# Substitutions in a minibinder against a NADAR family protein

A tryptophan on a helix near the N-terminus marks the site studied on the target, a NADAR family protein. The binder was a helical design of 70 residues. All structures and effects on binding were computed, and none was measured.

Target sequence: MIREFQDEYRWLSNFAPCCIILDNVKYQSVEHAYMSAKSDDKEWKHFCQTEPKASSVKKASADIVLIDDWTSKRVEIMRQCLYQKYAQEPYKSLLIATKHEYLQEGNNWEDKFWGVCLETNEGENILGKLIMEIRERLF

Starting binder: DEEDQEEESEAYETLSHILRILMVIFQNLKDALKDKDDEELRKLMKTLFKIYLKLAKEQDKYEYDDEDFQ

The two are predicted to dock like this:
């Protein structure tokens, strides 16, 4: 079991650099692309395209006005981004090498939807589940 | 302070560029191994995986500052 995406498993993080294309626009990571999709505001999307740090984009996303139905769309948007990431090297080869290990996105900020809070061991681990779903298609 | 933040931002961007170059190299090596099995290329690819992981870990040191809440 991989408990968190840190150290030797940091490449599993959505912050890992890769090329993601949404609506013919290139983004620098899964996080950049996912956060860009939260709003139709062109200035927001431009910020997500140009800001180097995924953490800065994530922090700024707290202040944006979300698109309608974000909660119902976010999982499919994330899946589309993850498919693109894990089609790219080194992530494809690294993911295949994890075999059938359970992948948990453990975090310290209490995200219980995408990951698991490490203090309470509570969370749906939807990010880990999507990554494992994609891994099964690579065999 | 502001000078330290600018230097750390430049380090982050430099590491990002290096990691992306390594991604291109990985793809080229993977394609070459697809056509012809080559032990030296496999060894090189394993070494580059290790370098990639170390550089990604180094970049993470510049990811956050005291203001970051996630």
């Amino acid at each position: 079991m991989i408990r968190e995406f840190q150290d030797e498993y940091r490449w599993l993080s959505n912050f890992a650099p890769c090329c993601i294309i949404l609506d013919n626009v290139k983004y620098q990571s899964v996080e950049h692309a996912y956060m860009s999709a939260k709003s139709d505001d062109k200035e927001w999307k431009h910020f997500c395209q140009t800001e180097p740090k995924a953490s800065s984009v994530k922090k700024a996303s707290a202040d944006i006005v979300l698109i309608d139905d974000w909660t119902s769309k976010r999982v499919e948007i994330m899946r589309q981004c993850l498919y693109q990431k894990y089609a790219q090297e080194p992530y494809k080869s690294l993911l295949i090498a994890t075999k059938h290990e359970y992948l948990q996105e453990g975090n310290n900020w209490e995200d219980k939807f995408w990951g698991v809070c490490l203090e309470t061991n509570e969370g749906e681990n939807i990010l880990g589940k999507l990554i494992m779903e994609i891994r099964e298609r690579l065999f | 302070d502001e000078e330290d933040q600018e230097e750390e931002s430049e380090a982050y961007e430099t590491l990002s560029h290096i990691l992306r170059i390594l991604m291109v190299i990985f793809q080229n090596l993977k394609d070459a191994l697809k056509d012809k099995d080559d032990e030296e290329l496999r060894k090189l690819m394993k070494t580059l995986f290790k370098i990639y992981l170390k550089l990604a870990k180094e970049q993470d040191k510049y990811e956050y500052d005291d203001e970051d809440f996630q």

Each candidate was built on the best design so far, called the reference, and compared with it. Residues belong to the binder unless assigned to the target.

## 1. Positions 16, 52 and 68

The candidate with threonine in place of Ser16, phenylalanine in place of Tyr52 and leucine in place of Asp68 was predicted to bind about as well as the starting design, which remained the reference. Phe52 lost a hydrogen bond to target Tyr91 but still lay against that ring and target Pro90, suggesting that the hydroxyl was dispensable.

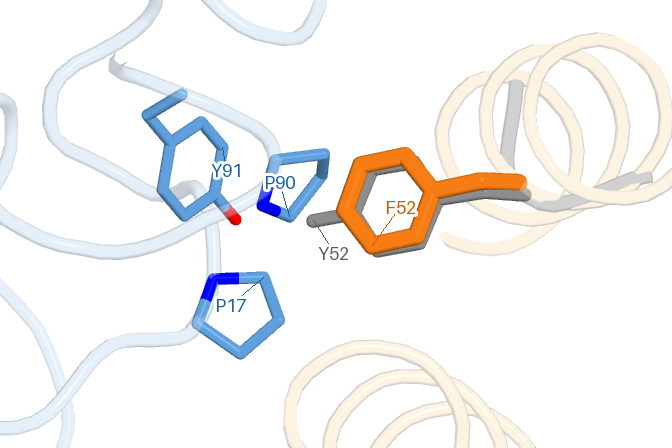
Phenylalanine in place of Tyr52 near target Pro90 and Tyr91, with the old side chain gray, the new one orange and target residues blue. These views use one predicted model apiece and draw its polar contacts as dashes; some don't hold up in repeat predictions, and the text doesn't count them.

## 2. Positions 26, 49 and 63

With tyrosine in place of Phe26, leucine in place of Phe49 and glutamine in place of Glu63, predicted binding stayed level, and the reference stood. Tyr26 and Leu49 both retained contact with target Pro90. Gln63, though uncharged, still hydrogen-bonded to target Ser55.

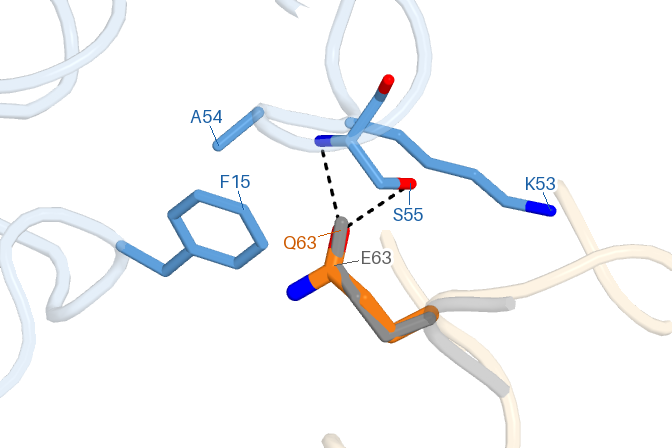
Glutamine in place of Glu63 near target Phe15 and Ser55.

## 3. Positions 26, 68 and 70

Modelling indicated that lysine in place of Phe26, glutamate in place of Asp68 and histidine in place of Gln70 greatly weakened the interface. No reliable binding arrangement emerged. Of the replaced residues, only Phe26 had made firm contact, covering target Glu89 and Pro90, and a charged chain may substitute poorly for that ring.

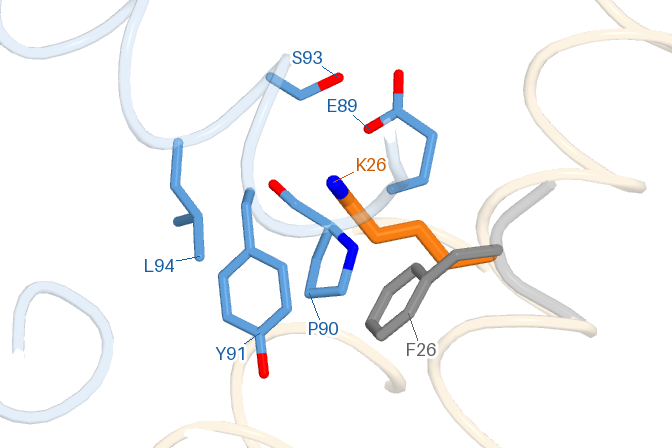
Lysine in place of Phe26, overlaid on the earlier pose near target Glu89 and Pro90.

## 4. Positions 23, 30 and 59

The candidate with phenylalanine in place of Met23, phenylalanine in place of Lys30 and leucine in place of Gln59 was predicted to bind far worse. Its placement was uncertain. A rigid ring may have crowded the space Met23 occupied among target Cys18, Gln88 and Tyr91, although Lys30's hydrogen bond to target Ser93 was also removed.

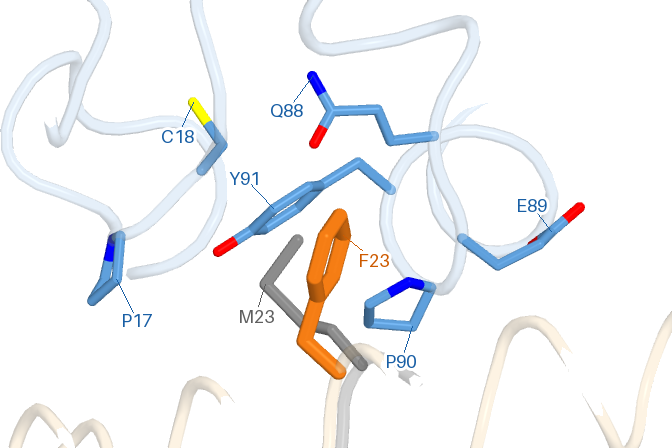
Phenylalanine in place of Met23 near target Cys18, Gln88 and Tyr91.

## 5. Positions 23, 26 and 29

With glutamine in place of Met23, tyrosine in place of Phe26 and valine in place of Leu29, predicted binding fell. Gln23 traded nonpolar packing for hydrogen bonds to target Gln88 and the backbone of target Glu89, while Tyr26 did not reach target Pro90. The new bonds may not have repaid the cost of taking an amide out of water.

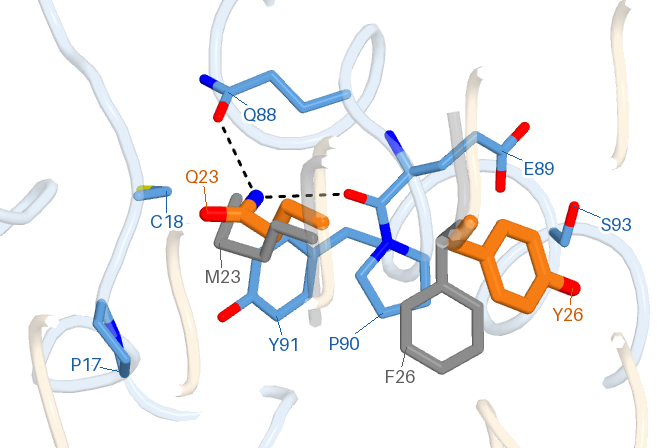
Glutamine in place of Met23 and tyrosine in place of Phe26 near target Gln88, Glu89 and Pro90.

## 6. Positions 40, 52 and 56

Modelling indicated that asparagine in place of Glu40, phenylalanine in place of Tyr52 and glutamine in place of Ala56 strengthened the interface, and this candidate became the reference. On the second helix, Gln56 reached target Trp11, where alanine had made no steady contact. That was a plausible source of the gain, since Asn40 made no stable contact and Phe52 had appeared in the neutral candidate 1.

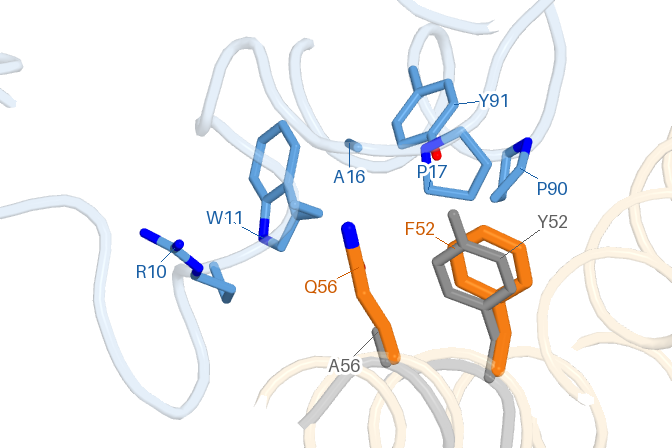
Phenylalanine in place of Tyr52 and glutamine in place of Ala56 near target Trp11, Pro90 and Tyr91.

## 7. Positions 26, 53 and 60

The candidate with tyrosine in place of Phe26, isoleucine in place of Leu53 and alanine in place of Asp60 was predicted to bind better, and all three substitutions were carried forward. Tyr26 added contact with target Ser93, and Ile53 met target Glu8 and Leu94 instead of Trp11. Ala60 still touched target Arg10 but gave up the salt bridge. Broader packing around target Pro90 and Leu94, which Met23 and Phe52 respectively now also reached, may have outweighed that loss.

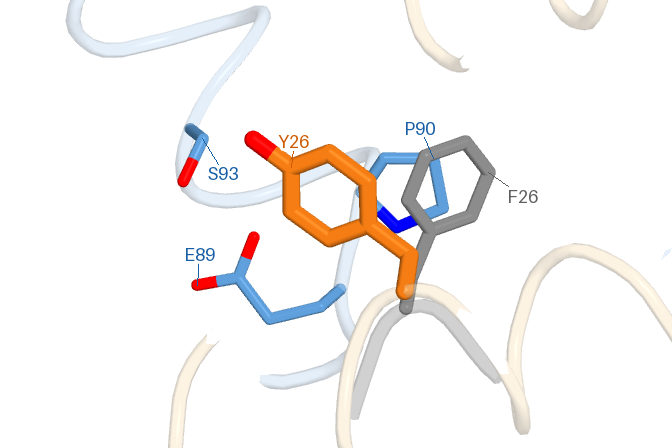
Tyrosine in place of Phe26 near target Glu89, Pro90 and Ser93.

## 8. Positions 30, 52 and 53

With asparagine in place of Lys30, methionine in place of Phe52 and tyrosine in place of Ile53, predicted binding dropped sharply. The complex could not be modelled with confidence. The substitutions removed Lys30's salt bridge to target Glu89 and reshaped two side chains resting on target Leu94, so several causes were possible.

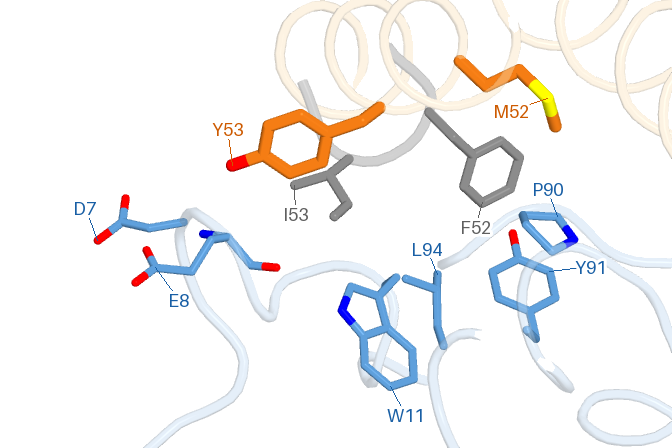
Tyrosine in place of Ile53 and methionine in place of Phe52 near target Glu8, Tyr91 and Leu94.

## 9. Positions 12, 56 and 64

Modelling indicated that phenylalanine in place of Tyr12, leucine in place of Gln56 and asparagine in place of Tyr64 left interface strength about the same, and the reference was retained. Phe12 preserved contact with target Pro52 and Lys53. Leu56 lost glutamine's hydrogen bond to target Tyr91 but stayed on target Trp11 and added target Arg10 and Pro17, perhaps an even exchange.

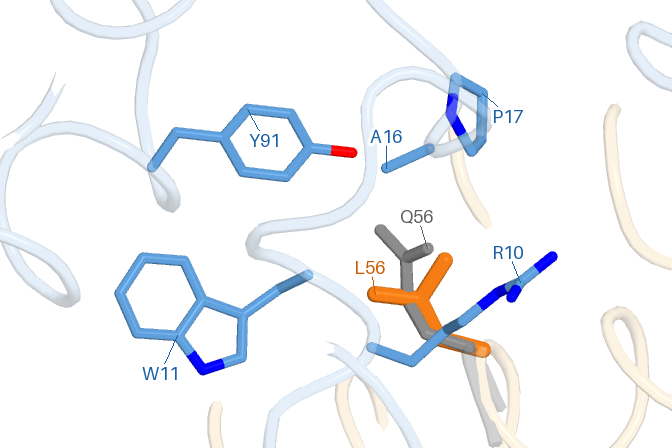
Leucine in place of Gln56 near target Arg10, Trp11 and Pro17.

## 10. Positions 30, 49 and 68

The candidate with histidine in place of Lys30, alanine in place of Phe49 and leucine in place of Asp68 was predicted to bind about as well and was not adopted. His30 touched target Glu89 without a salt bridge, and Ala49 gave up most of the ring's contacts with target Pro90, Ser93 and Leu94. Neither original interaction appeared essential.

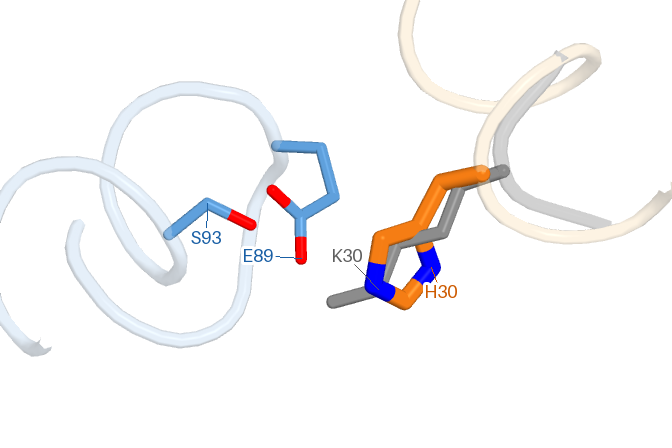
Histidine in place of Lys30 near target Glu89 and Ser93.

## 11. Positions 9, 12 and 49

With alanine in place of Ser9, aspartate in place of Tyr12 and tryptophan in place of Phe49, predicted binding held steady, as did the reference. Asp12 only grazed target Pro52 and Lys53. Trp49 left target Pro90 and extended to target Ala97, suggesting room for varied sizes at this position.

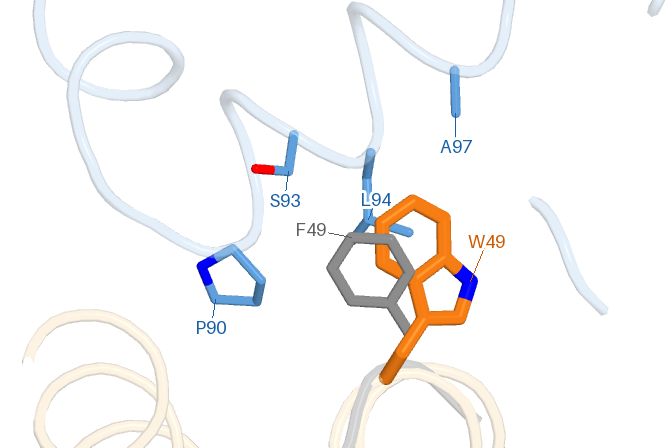
Tryptophan in place of Phe49 near target Ser93, Leu94 and Ala97.

## 12. Positions 19, 52 and 68

Modelling indicated that phenylalanine in place of Leu19, methionine in place of Phe52 and glutamate in place of Asp68 greatly weakened the interface. Met52 lost target Tyr91 and Leu94, while Phe19 spread from target Pro17 onto Pro90 and Tyr91, possibly disturbing the central packing. Glu68 gained a salt bridge to target Lys59, which evidently did not compensate.

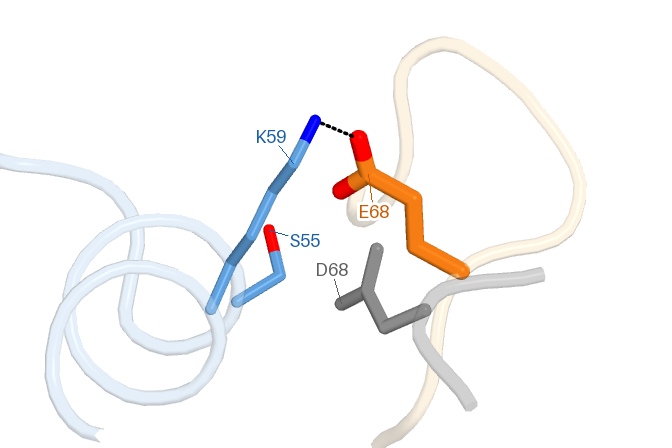
Glutamate in place of Asp68 near target Ser55 and Lys59.

## 13. Positions 12, 23 and 56

The candidate with phenylalanine in place of Tyr12, alanine in place of Met23 and aspartate in place of Gln56 was predicted to bind about as well, leaving the reference unchanged. The binder shifted, and Ala23 retained only faint contacts. Asp56 formed a salt bridge with target Arg10 and a hydrogen bond to the backbone of target Trp11, which may have offset the lost methionine packing.

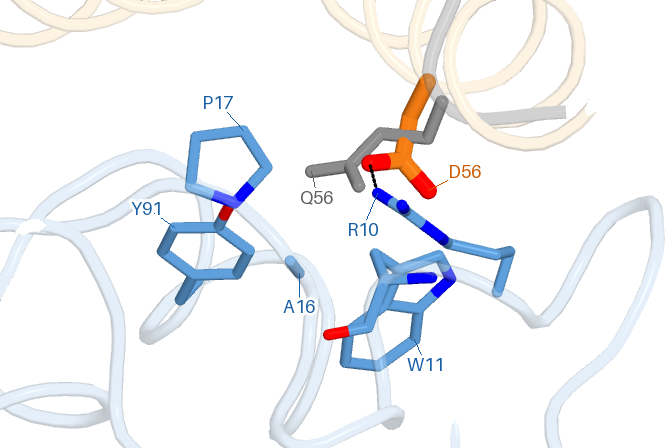
Aspartate in place of Gln56 near target Arg10 and Trp11.

## 14. Positions 52, 57 and 64

With isoleucine in place of Phe52, tryptophan in place of Lys57 and leucine in place of Tyr64, predicted binding fell steeply. No dependable pose was found. Branched isoleucine may not reproduce the flat ring's fit against target Pro90, Tyr91 and Leu94, although bulky tryptophan also replaced a lysine beside target Asp7.

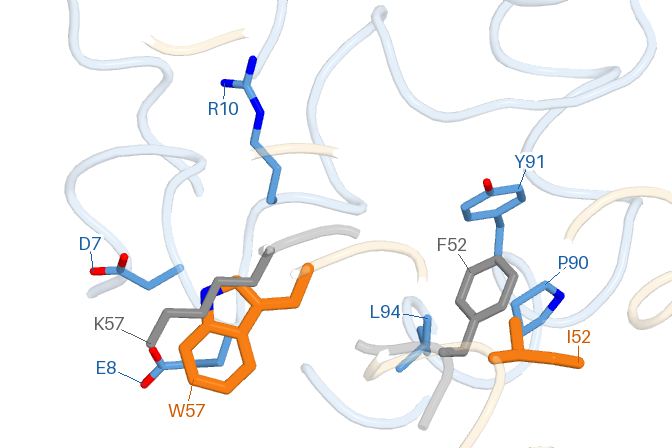
Isoleucine in place of Phe52 and tryptophan in place of Lys57 near target Asp7, Pro90 and Tyr91.

## 15. Positions 30, 63 and 68

Modelling indicated that methionine in place of Lys30, lysine in place of Glu63 and glycine in place of Asp68 weakened the interface. Salt bridges to target Glu89 and Arg10 both disappeared, and Lys63, in a loop, no longer rested on target Phe15. Because candidate 10 had tolerated losing the Glu89 bridge, charge reversal near target Arg10 was the likelier cause.

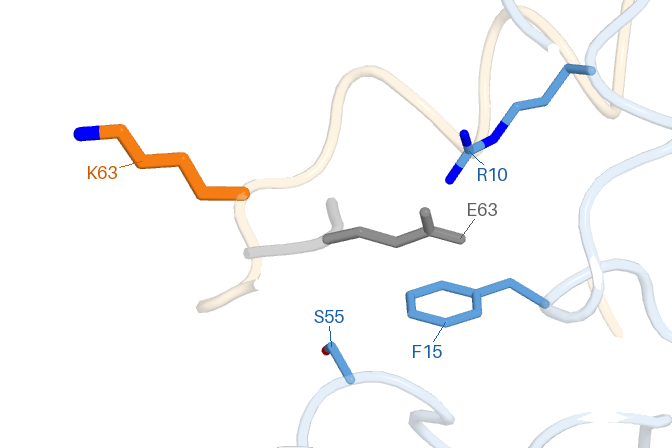
Lysine in place of Glu63 near target Arg10 and Phe15.

## 16. Positions 27, 52 and 57

The candidate with leucine in place of Gln27, asparagine in place of Phe52 and arginine in place of Lys57 was predicted to bind far worse. Its position on the target was unresolved. Gln27 had lain against target Glu89 and Arg57 conserved a charge, but the most drastic change was probably a small polar amide replacing the ring at 52.

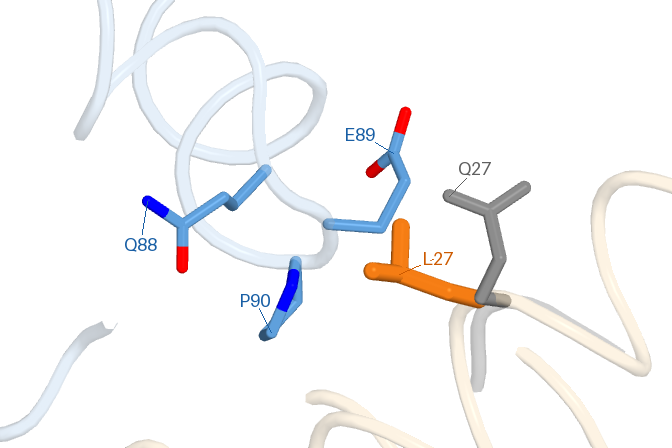
Leucine in place of Gln27, overlaid on the earlier pose near target Glu89.

## 17. Positions 23, 49 and 65

With threonine in place of Met23, asparagine in place of Phe49 and glutamine in place of Asp65, predicted binding declined sharply. Thr23 retained only target Pro90, and Asn49 only target Leu94. Alanine had been tolerated at each position separately, so added polarity or the simultaneous loss of both large side chains may have been responsible.

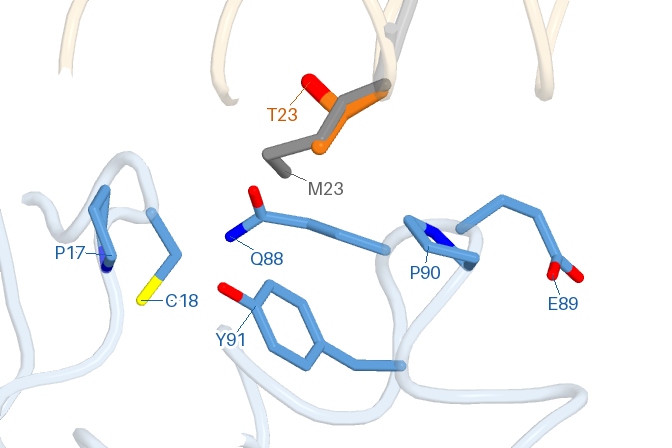
Threonine in place of Met23 near target Cys18, Pro90 and Tyr91.

## 18. Positions 12, 65 and 68

Modelling indicated that histidine in place of Tyr12, tyrosine in place of Asp65 and glycine in place of Asp68 left interface strength about the same, and the reference stood. His12 kept target Lys53 but lost target Pro52, while Tyr65 met target Lys59. These peripheral contacts appeared to matter little.

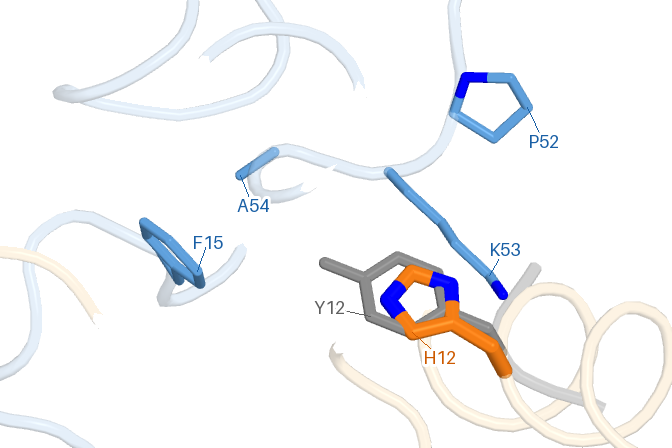
Histidine in place of Tyr12 near target Pro52 and Lys53.

## The best design and the target's preferences

Candidate 7 was best overall, with a confidently modelled interface and far better predicted binding than the start. It carried Tyr26, Asn40, Phe52, Ile53, Gln56 and Ala60.

Final binder: DEEDQEEESEAYETLSHILRILMVIYQNLKDALKDKDDENLRKLMKTLFKIFIKLQKEQAKYEYDDEDFQ

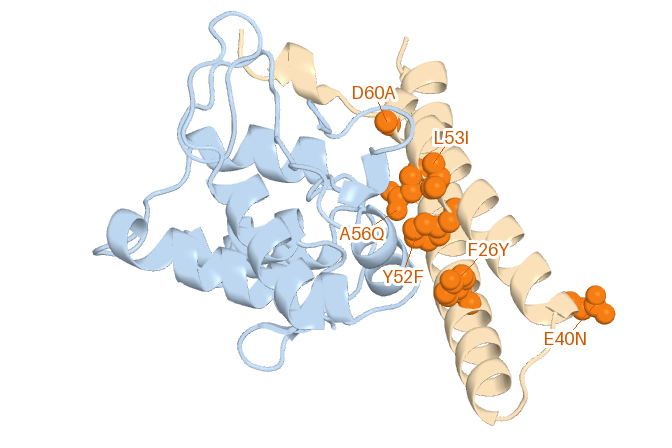
The final complex, with the target pale blue, the binder pale orange and side chains differing from the start as orange spheres.

Because substitutions came in groups, individual preferences remain inferences. The predictions favor close packing around target Pro90, Tyr91 and Leu94, with phenylalanine or tyrosine at binder positions 26 and 52, methionine at 23 and an aliphatic residue at 53. They also favor a side chain at 56 long enough to reach target Trp11, and glutamate at 63 beside target Arg10, although glutamine served there in the starting design. Positions 12 and 68 accepted varied chemistry, and 49 accepted nonpolar residues of very different sizes.

The predictions argue against nonaromatic residues at 52, polar or aromatic residues at 23, and lysine at 26 or 63. Above all, they favor preserving the central nonpolar contacts over trading them for extra hydrogen bonds or peripheral salt bridges.